Mutating a minibinder against inositol-1-monophosphatase

The target was inositol-1-monophosphatase from Agaricomycetes.

Target sequence: MSTELSANDLKDILSFTVTLARKAGALILEGSEAIQSAPAQDINEKKNSVDLVTEYDVKVEELVKKEIGEKYPEFKFVGEESYAAGARPELTDAPTFCVDPIDGTTNFVHGFPMVCISLGLIYKQRPILGVIYNPFLDHLYTGIKSQGSYLTRNSKEPVKLPLAAPKPLASLSQALLAVEWGSDRSKKAIDGKGNSFKRLAVDGAEIVGGKMAHSLRSLGSAALNFAMVAQGGLDAYWWVPCKSLLFSTL

Starting binder sequence: MTQEEAYERALDFYEKYKDRIEDDPSAEIGFFTGLALAGSPESALRAVIAGDEDLLDEVEEYLNS

Structure prediction before any mutation:
Amino acid sequence: MSTELSANDLKDILSFTVTLARKAGALILEGSEAIQSAPAQDINEKKNSVDLVTEYDVKVEELVKKEIGEKYPEFKFVGEESYAAGARPELTDAPTFCVDPIDGTTNFVHGFPMVCISLGLIYKQRPILGVIYNPFLDHLYTGIKSQGSYLTRNSKEPVKLPLAAPKPLASLSQALLAVEWGSDRSKKAIDGKGNSFKRLAVDGAEIVGGKMAHSLRSLGSAALNFAMVAQGGLDAYWWVPCKSLLFSTL
Amino acid sequence: MTQEEAYERALDFYEKYKDRIEDDPSAEIGFFTGLALAGSPESALRAVIAGDEDLLDEVEEYLNS
């Protein structure tokens, strides 16, 4: 078995991953159509929007896991569903796909188009390849560590990222920042995030410590926040936080 | 700095703060994928911010590096 992945191996893996992301995207769009078409008075609870989100989240993860397993049987797979089941495997040197089948599930339910699949490859315990695909906007983000990153939109040629040369970020007052509330709505969590957002927004002349950021954005998708940083549309993602979720070490 | 140096600094910053905060598997998967998508040292460094209010000044200093 060759455990060394060459630059050409990574290009082949990327091509496979892009094809897979587009298949997953078609399935995500099918799920959106099903949710948006559901009758308001449907008394069959099996097909309400929550059940459909769960159904398609599982379908997309199963599709992705099956195709990766067939093409790269020695690669490991970690998905959001395996985390929900409590699995926290040790991260090894083996190539490992980390997959979020539907990132932005609240957006998905509401029909707000910031939804994507995220497929990352970790090799030798480091992220080396990424694909983020928003099927609603047909925005495909691709990258291989040290080989460049690209945005492909609407069947046009790929454009290298970032879209413009990065400018120095002298202070947060010049920054456009992504922020997210997350799922923990306890008083403690919301107070912490609310206080952070307040300090990011307020003029330091009004409240000492205010950063008066250029503005804040909440897209509702962690992967798309990171994609917008890679694109240069956001200067940073104010990521409030997680403990290590997928692995016991990293 | 080089892109490799920026990449490792982003991972080090993530490792330093990952245990303070709520489970969010989507955000962690997004971070790994997003870091692989960084096309410049600046983009790599900016992919990672820990967002407690008491870390705000430290994060600003990190971003100014």

All structures and outcomes described here were computed, and none was measured in an experiment.

The first design added I29R to the starting binder and was predicted to be neutral. In helix 2, the isoleucine had rested against target C98, V99, D100 and L246. Arginine lost L246 but reached target Y83, formed a salt bridge with E80 and hydrogen-bonded to the V99 backbone. Binder S26 meanwhile lost its hydrogen bond to target E80, so gains and losses may have cancelled. The starting binder remained the template, the best design so far and the one to which new mutations were added.

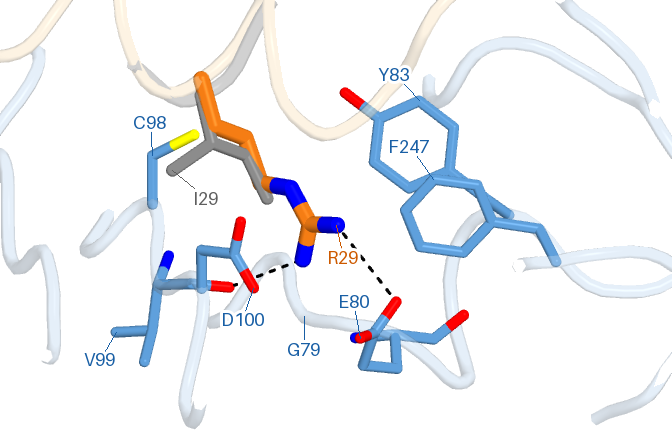
I29R beside target E80, Y83, C98, V99 and D100, with the old side chain in gray, the new one in orange and target residues in blue. Only one of the repeated predictions is pictured each time, with dashes for its possible hydrogen bonds; some don't hold up in repeat predictions, and the text doesn't count them.

D23M/R46Y left predicted binding about the same and was not kept. Loop residue D23 had contacted target Y83 and L245 and paired with R88, whereas methionine lay against W239. In helix 3, tyrosine gave up the arginine's salt bridge with target D235 and its hydrogen bond to the K167 backbone, resting on D235 and A236. New packing may have compensated for the missing polar interactions.

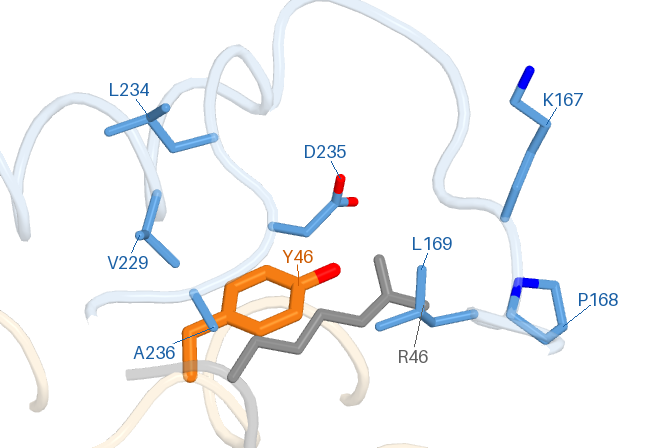
R46Y with target K167, L169, D235 and A236.

Y7E was predicted to be tolerated, without displacing the template. The helix 1 tyrosine had lain along target R126, P127 and K145, hydrogen-bonding to the P127 backbone. Glutamate replaced all this with a salt bridge to K145. Lysine and arginine have both hydrocarbon stems and charged tips, which may be why this patch accepted either a ring or an acid.

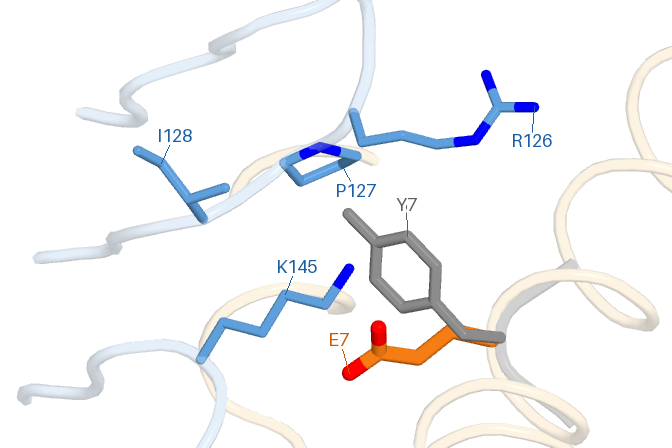
Y7E near target R126, P127 and K145.

D52L/E60K came out far behind in the prediction and was discarded. The loop leucine settled against target W238, which aspartate had only grazed. In helix 4, however, E60 had formed a salt bridge with target K211 and a hydrogen bond to the L172 backbone. Lysine kept neither, and the binder shifted on the target. Placing a positive charge near K211 was a plausible cause, although the two mutations were not tested separately.

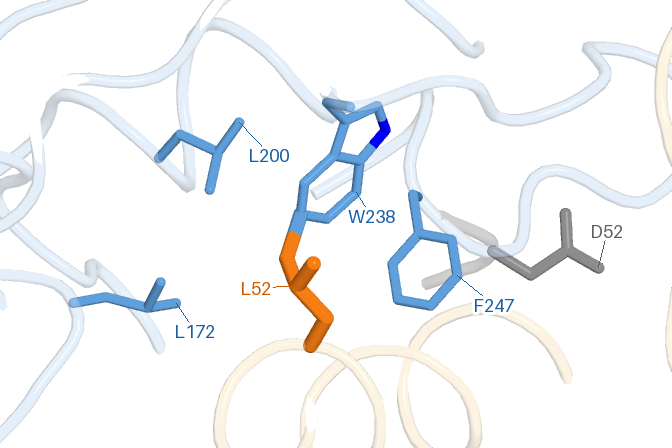
D52L with target L172, L200, W238 and F247, the old binder overlaid on the new pose.

With A47Y, the design came out level with the template, which was retained. The helix 3 alanine had touched target F226. Tyrosine extended that contact to V229 and hydrogen-bonded to the backbones of F226 and A230, while binder A36 lost contact with target P127. There was evidently room for a ring, but additional contacts did not guarantee a better prediction.

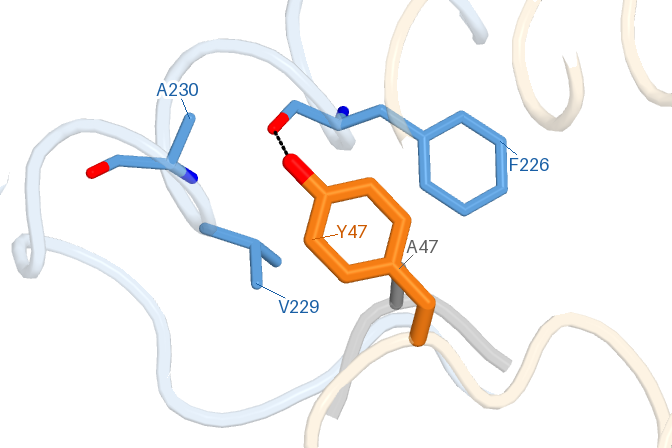
A47Y beside target F226, V229 and A230.

D23V was predicted to be neutral and was not carried forward. Valine exchanged the aspartate's interactions with target Y83, R88 and L245 for contact with W239 and main-chain hydrogen bonds to C242 and S244. Elsewhere, binder G51 and E53 lost backbone hydrogen bonds to target S196. Together with the earlier methionine, this suggested that the charge at binder position 23 was dispensable.

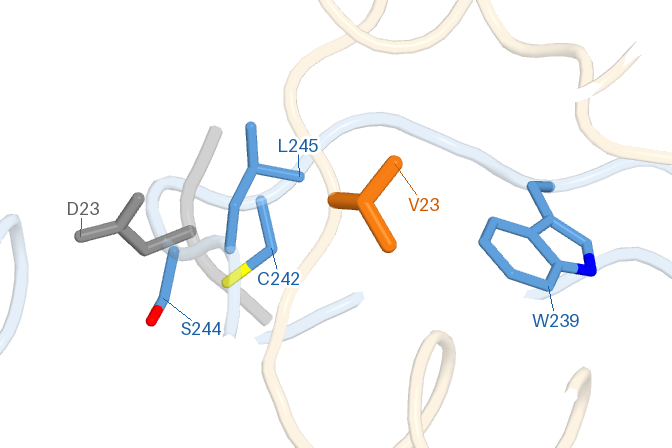
D23V with target W239, C242, S244 and L245, the old binder superimposed on the new pose.

K18A/G34P was predicted to be severely damaging and was dropped. In helix 1, K18 had shared a main-chain hydrogen bond with target K243, while G34 in helix 2 had only brushed target F226. The mutant could not be placed reliably on the target, leaving no new contacts to interpret. Proline lacks the amide hydrogen that a helix uses internally and may have distorted helix 2, but a contribution from K18A could not be excluded.

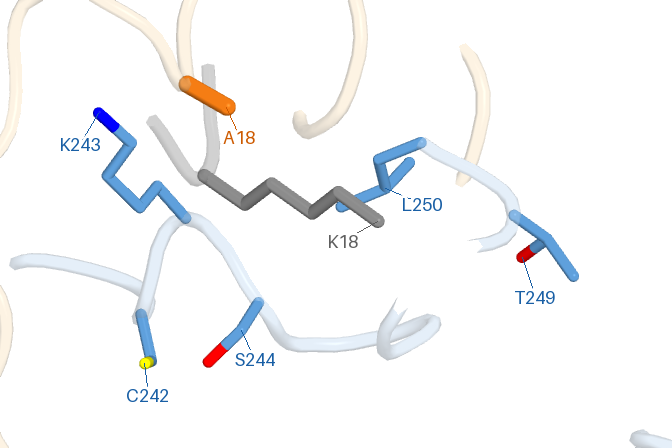
K18A with target C242, K243, S244, T249 and L250.

For I49L/G51F, predicted binding was essentially unchanged, and the template stood. Both positions lay in the loop before helix 4. Isoleucine had contacted target A236, Y237 and W238 and made a main-chain hydrogen bond to W239; leucine retained only Y237. Phenylalanine lost the glycine's backbone hydrogen bonds to target S196, W238 and W239 and merely skimmed the surface. The contacts did not explain why these losses cost so little.

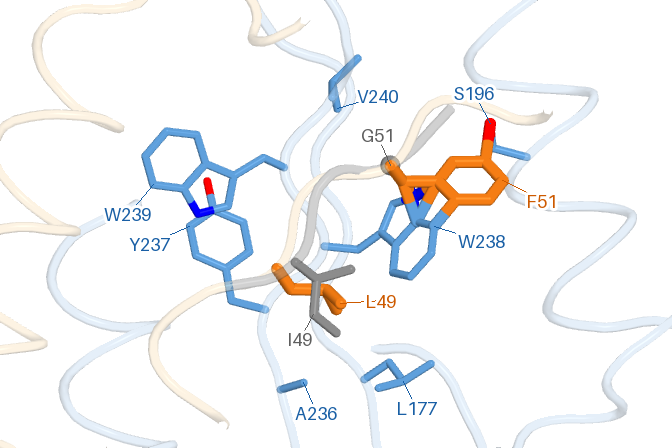
I49L/G51F alongside target S196, A236, Y237, W238 and W239.

D23E/D52S was tolerated in the prediction but was not adopted. Glutamate stayed against target L245 while losing the aspartate's bonds to Y83 and R88, again suggesting that those were optional. Serine at binder position 52, like the aspartate before it, hardly engaged target S196 and W238, so little changed there.

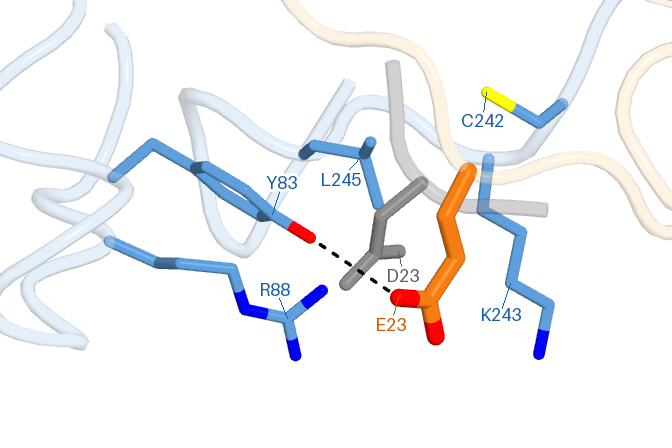
D23E near target Y83, R88 and L245.

G39F/A47V gave a poorer predicted binder, so the template stayed. The loop glycine had made little contact, whereas phenylalanine lay against target L161 and P162. Valine kept the alanine's contact with target F226. These contacts offered no clear reason for the decline. The loop may have needed glycine's flexibility, or the beta-branched valine may have suited helix 3 poorly. Size alone at position 47 was an unlikely cause, since tyrosine had been accepted.

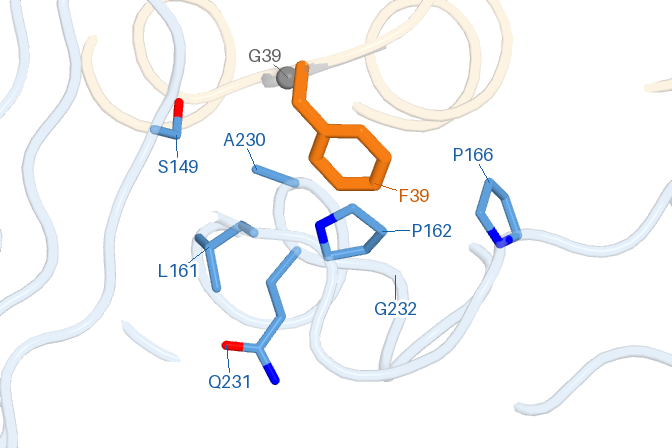
G39F with target S149, L161 and P162.

Q3E/A27L came out ahead in the prediction and became the new template. Position 3 in helix 1 went from no consistent contact to a glancing one with target S146. In helix 2, leucine kept the alanine's contact with target W239 and also reached Y237. Elsewhere, binder E28 gained a hydrogen bond to target Y83, and binder E53 a salt bridge with target R199. Better hydrophobic coverage of the aromatic rings was a reasonable explanation, though neither mutation was isolated.

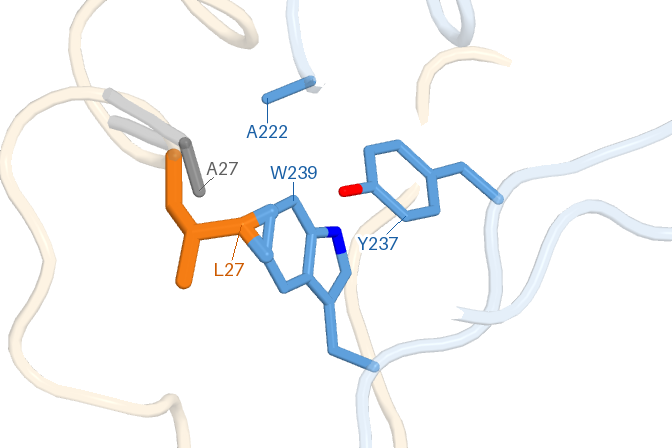
A27L beside target A222, Y237 and W239.

On this template, A36S/L37V was predicted to be neutral and was not kept. In helix 2, serine traded the alanine's packing against target P127 and I128 for a hydrogen bond to the L129 backbone. The shorter valine lost target I132 and Y141 but held on to G130, T142 and the bond to S149. Gains elsewhere, including binder A47 against target F226, may have offset the reduced packing.

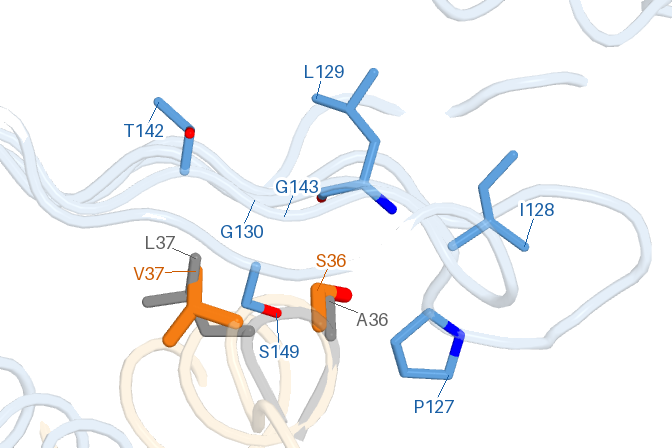
A36S/L37V with target P127, L129, G130, T142 and S149.

Predicted binding was weaker with P25N/R46F, and the pair was rejected. Proline, early in helix 2, had touched target E80 and Y83; asparagine touched only Y83. Phenylalanine lost the arginine's bonds to target K167 and D235 and lay against F226 instead. The earlier design containing R46Y had lost the same bonds without penalty, so that loss alone seemed insufficient. Leaving D235 altogether, or removing proline's rigidity, might have mattered.

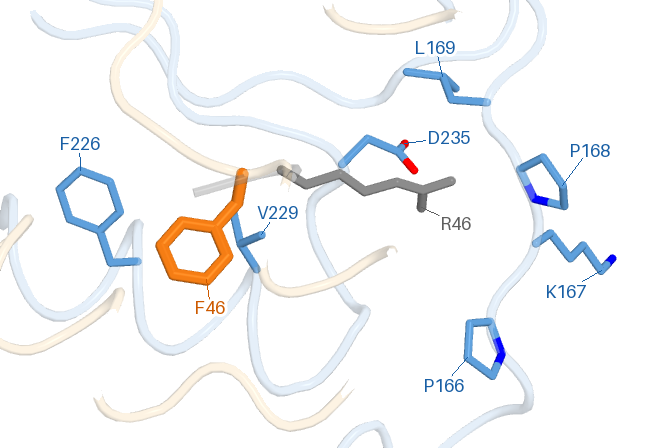
R46F among target K167, L169, F226 and D235.

S26H/E28Y was predicted to be deleterious, leaving the template in place. In helix 2, serine had hydrogen-bonded to target E80 and D100, whereas histidine bonded to D100 and D103. Tyrosine stayed against target Y83 but lost the glutamate's hydrogen bond to it. The binder also shifted, and its E22 lost a salt bridge with target K193. Two larger rings may have been hard to accommodate together in the original pose.

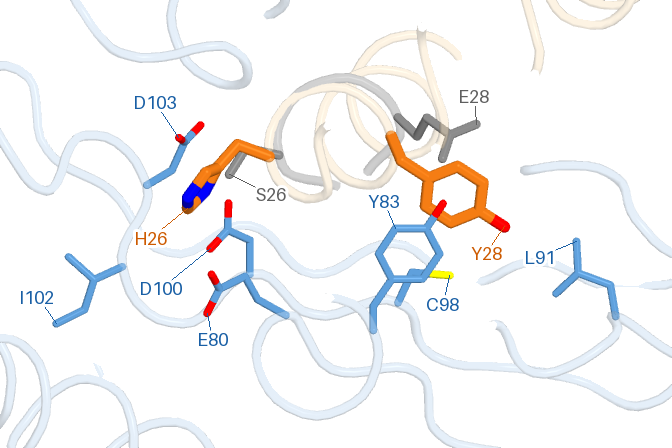
S26H/E28Y with target E80, Y83, D100 and D103.

S43A produced a better predicted binder and was carried forward. The helix 3 serine had sat at the edge of contact with target P162, V229 and A230, and alanine settled against V229. Binder T33 also gained a hydrogen bond to the target G120 backbone. Because this was a single mutation, the gain could be assigned to it. Removing a hydroxyl from nonpolar surroundings probably helped, as might alanine's strong preference for helices.

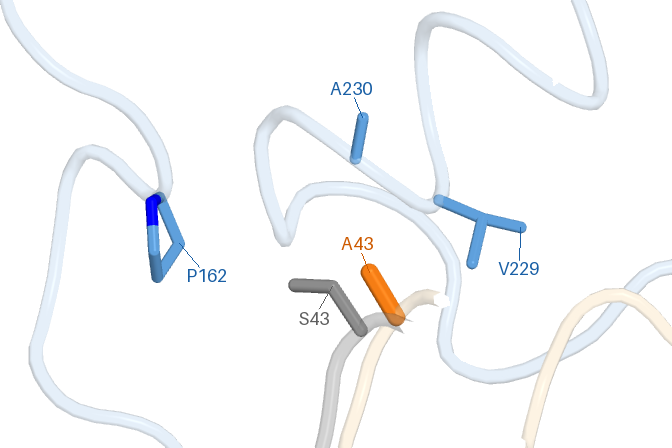
S43A beside target P162, V229 and A230.

A50F/L55D was predicted to be beneficial, and both mutations joined the template. The loop alanine had scarcely reached target W239, but phenylalanine packed against it. Position 55 in helix 4 remained marginal, near target W238 as leucine and near L246 and F247 as aspartate. Farther away, binder K18 and D19 gained contacts with target R88, while binder R46 lost its salt bridge with target D235. Aromatic packing may have driven the gain, but the aspartate's share was unknown.

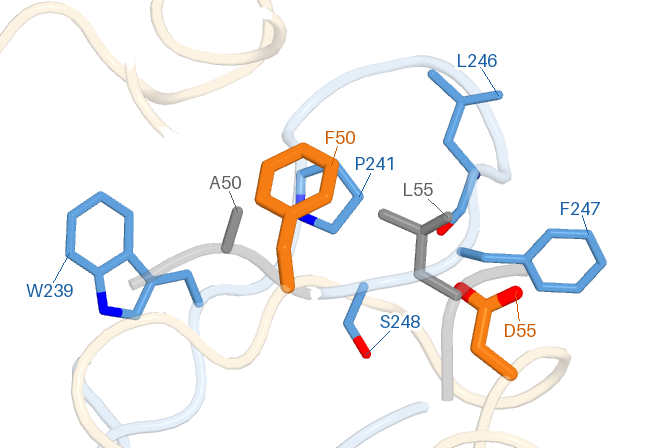
A50F/L55D with target W239, P241, L246 and F247.

E42Q made no appreciable difference to predicted binding and was not retained. At this helix 3 position, glutamate and glutamine both rested on target P166. The two have nearly the same shape, and proline offers no charged partner, so the contact probably did not depend on charge.

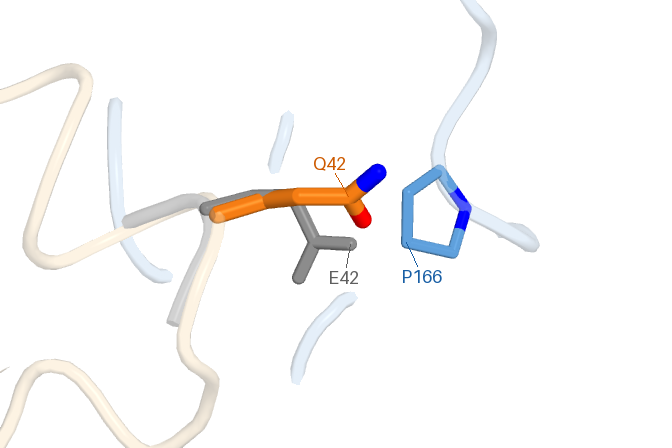
E42Q next to target P166.

D52S/Y62F came out about even with the template and did not replace it. Loop position 52 remained peripheral, close to target S196, W238 and P241. In helix 4, tyrosine had touched target L250, whereas phenylalanine found no consistent partner. Binder S26 gained a hydrogen bond to target E80 as binder E53 lost one to target S196. Neither mutated side chain appeared to contribute much.

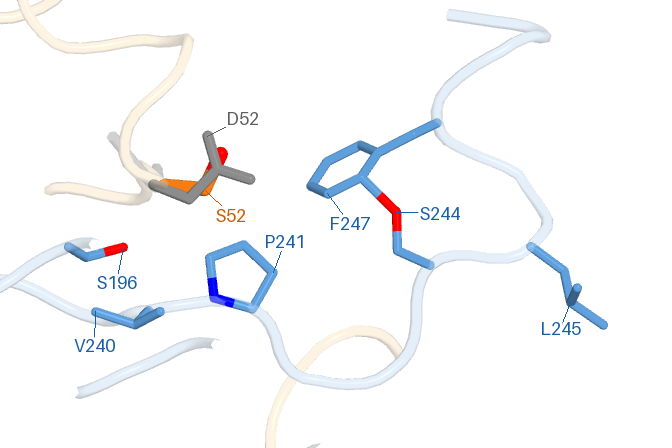
D52S near target S196, V240, P241 and S244.

The best design overall carried Q3E/A27L/S43A/A50F/L55D. It was a far better predicted binder than the starting sequence, and its interface was modelled with confidence.

Final binder sequence: MTEEEAYERALDFYEKYKDRIEDDPSLEIGFFTGLALAGSPEAALRAVIFGDEDDLDEVEEYLNS

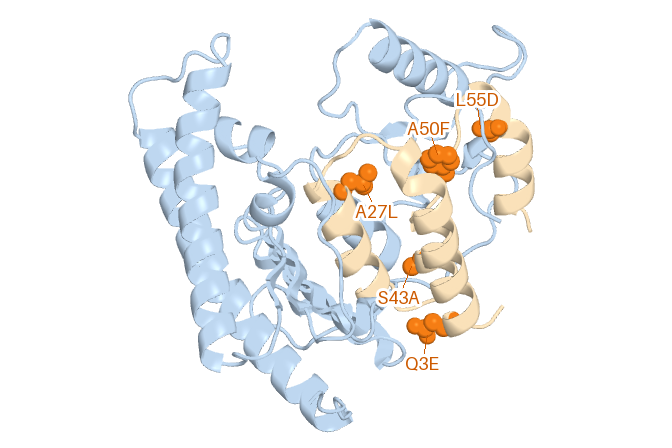
The whole final complex, with the target in pale blue, the binder in pale orange and side chains that differ from the start as orange spheres.

For this target, the predictions favored nonpolar side chains where the binder had only just reached a hydrophobic surface. The clearest case was alanine at binder position 43, against target V229. Leucine at 27 and phenylalanine at 50, both against target W239, fitted the same pattern, although each arrived with a second mutation. Bulk was no general remedy, since designs with rings at 39, 47 or 51 brought no predicted gain.

Helix 2 carried much of the modelled interface through hydrophobic L27, I29, F31, F32, A36 and L37, with hydrogen bonds from S26, E28 and T33. The binder's loop at 49 to 51 made backbone hydrogen bonds along target Y237 to W239. In helix 4, binder L56 and V59 covered target W238, while the binder's acidic D57 and E60 paired with target K211. Several of these positions were never mutated, so their importance rested on contacts alone. Binder positions 7, 23, 29 and 42 accepted changes in charge.

The predictions favored keeping glycine at binder positions 34 and 39, proline at 25, the smaller polar residues at 26 and 28, and an acid at 60. They argued against proline in the middle of helix 2, a positive charge facing target K211, paired rings at binder 26 and 28, phenylalanine at 46 and valine at 47. Each of these cautions came from a double mutant, so the evidence applied to the pair more firmly than to either mutation.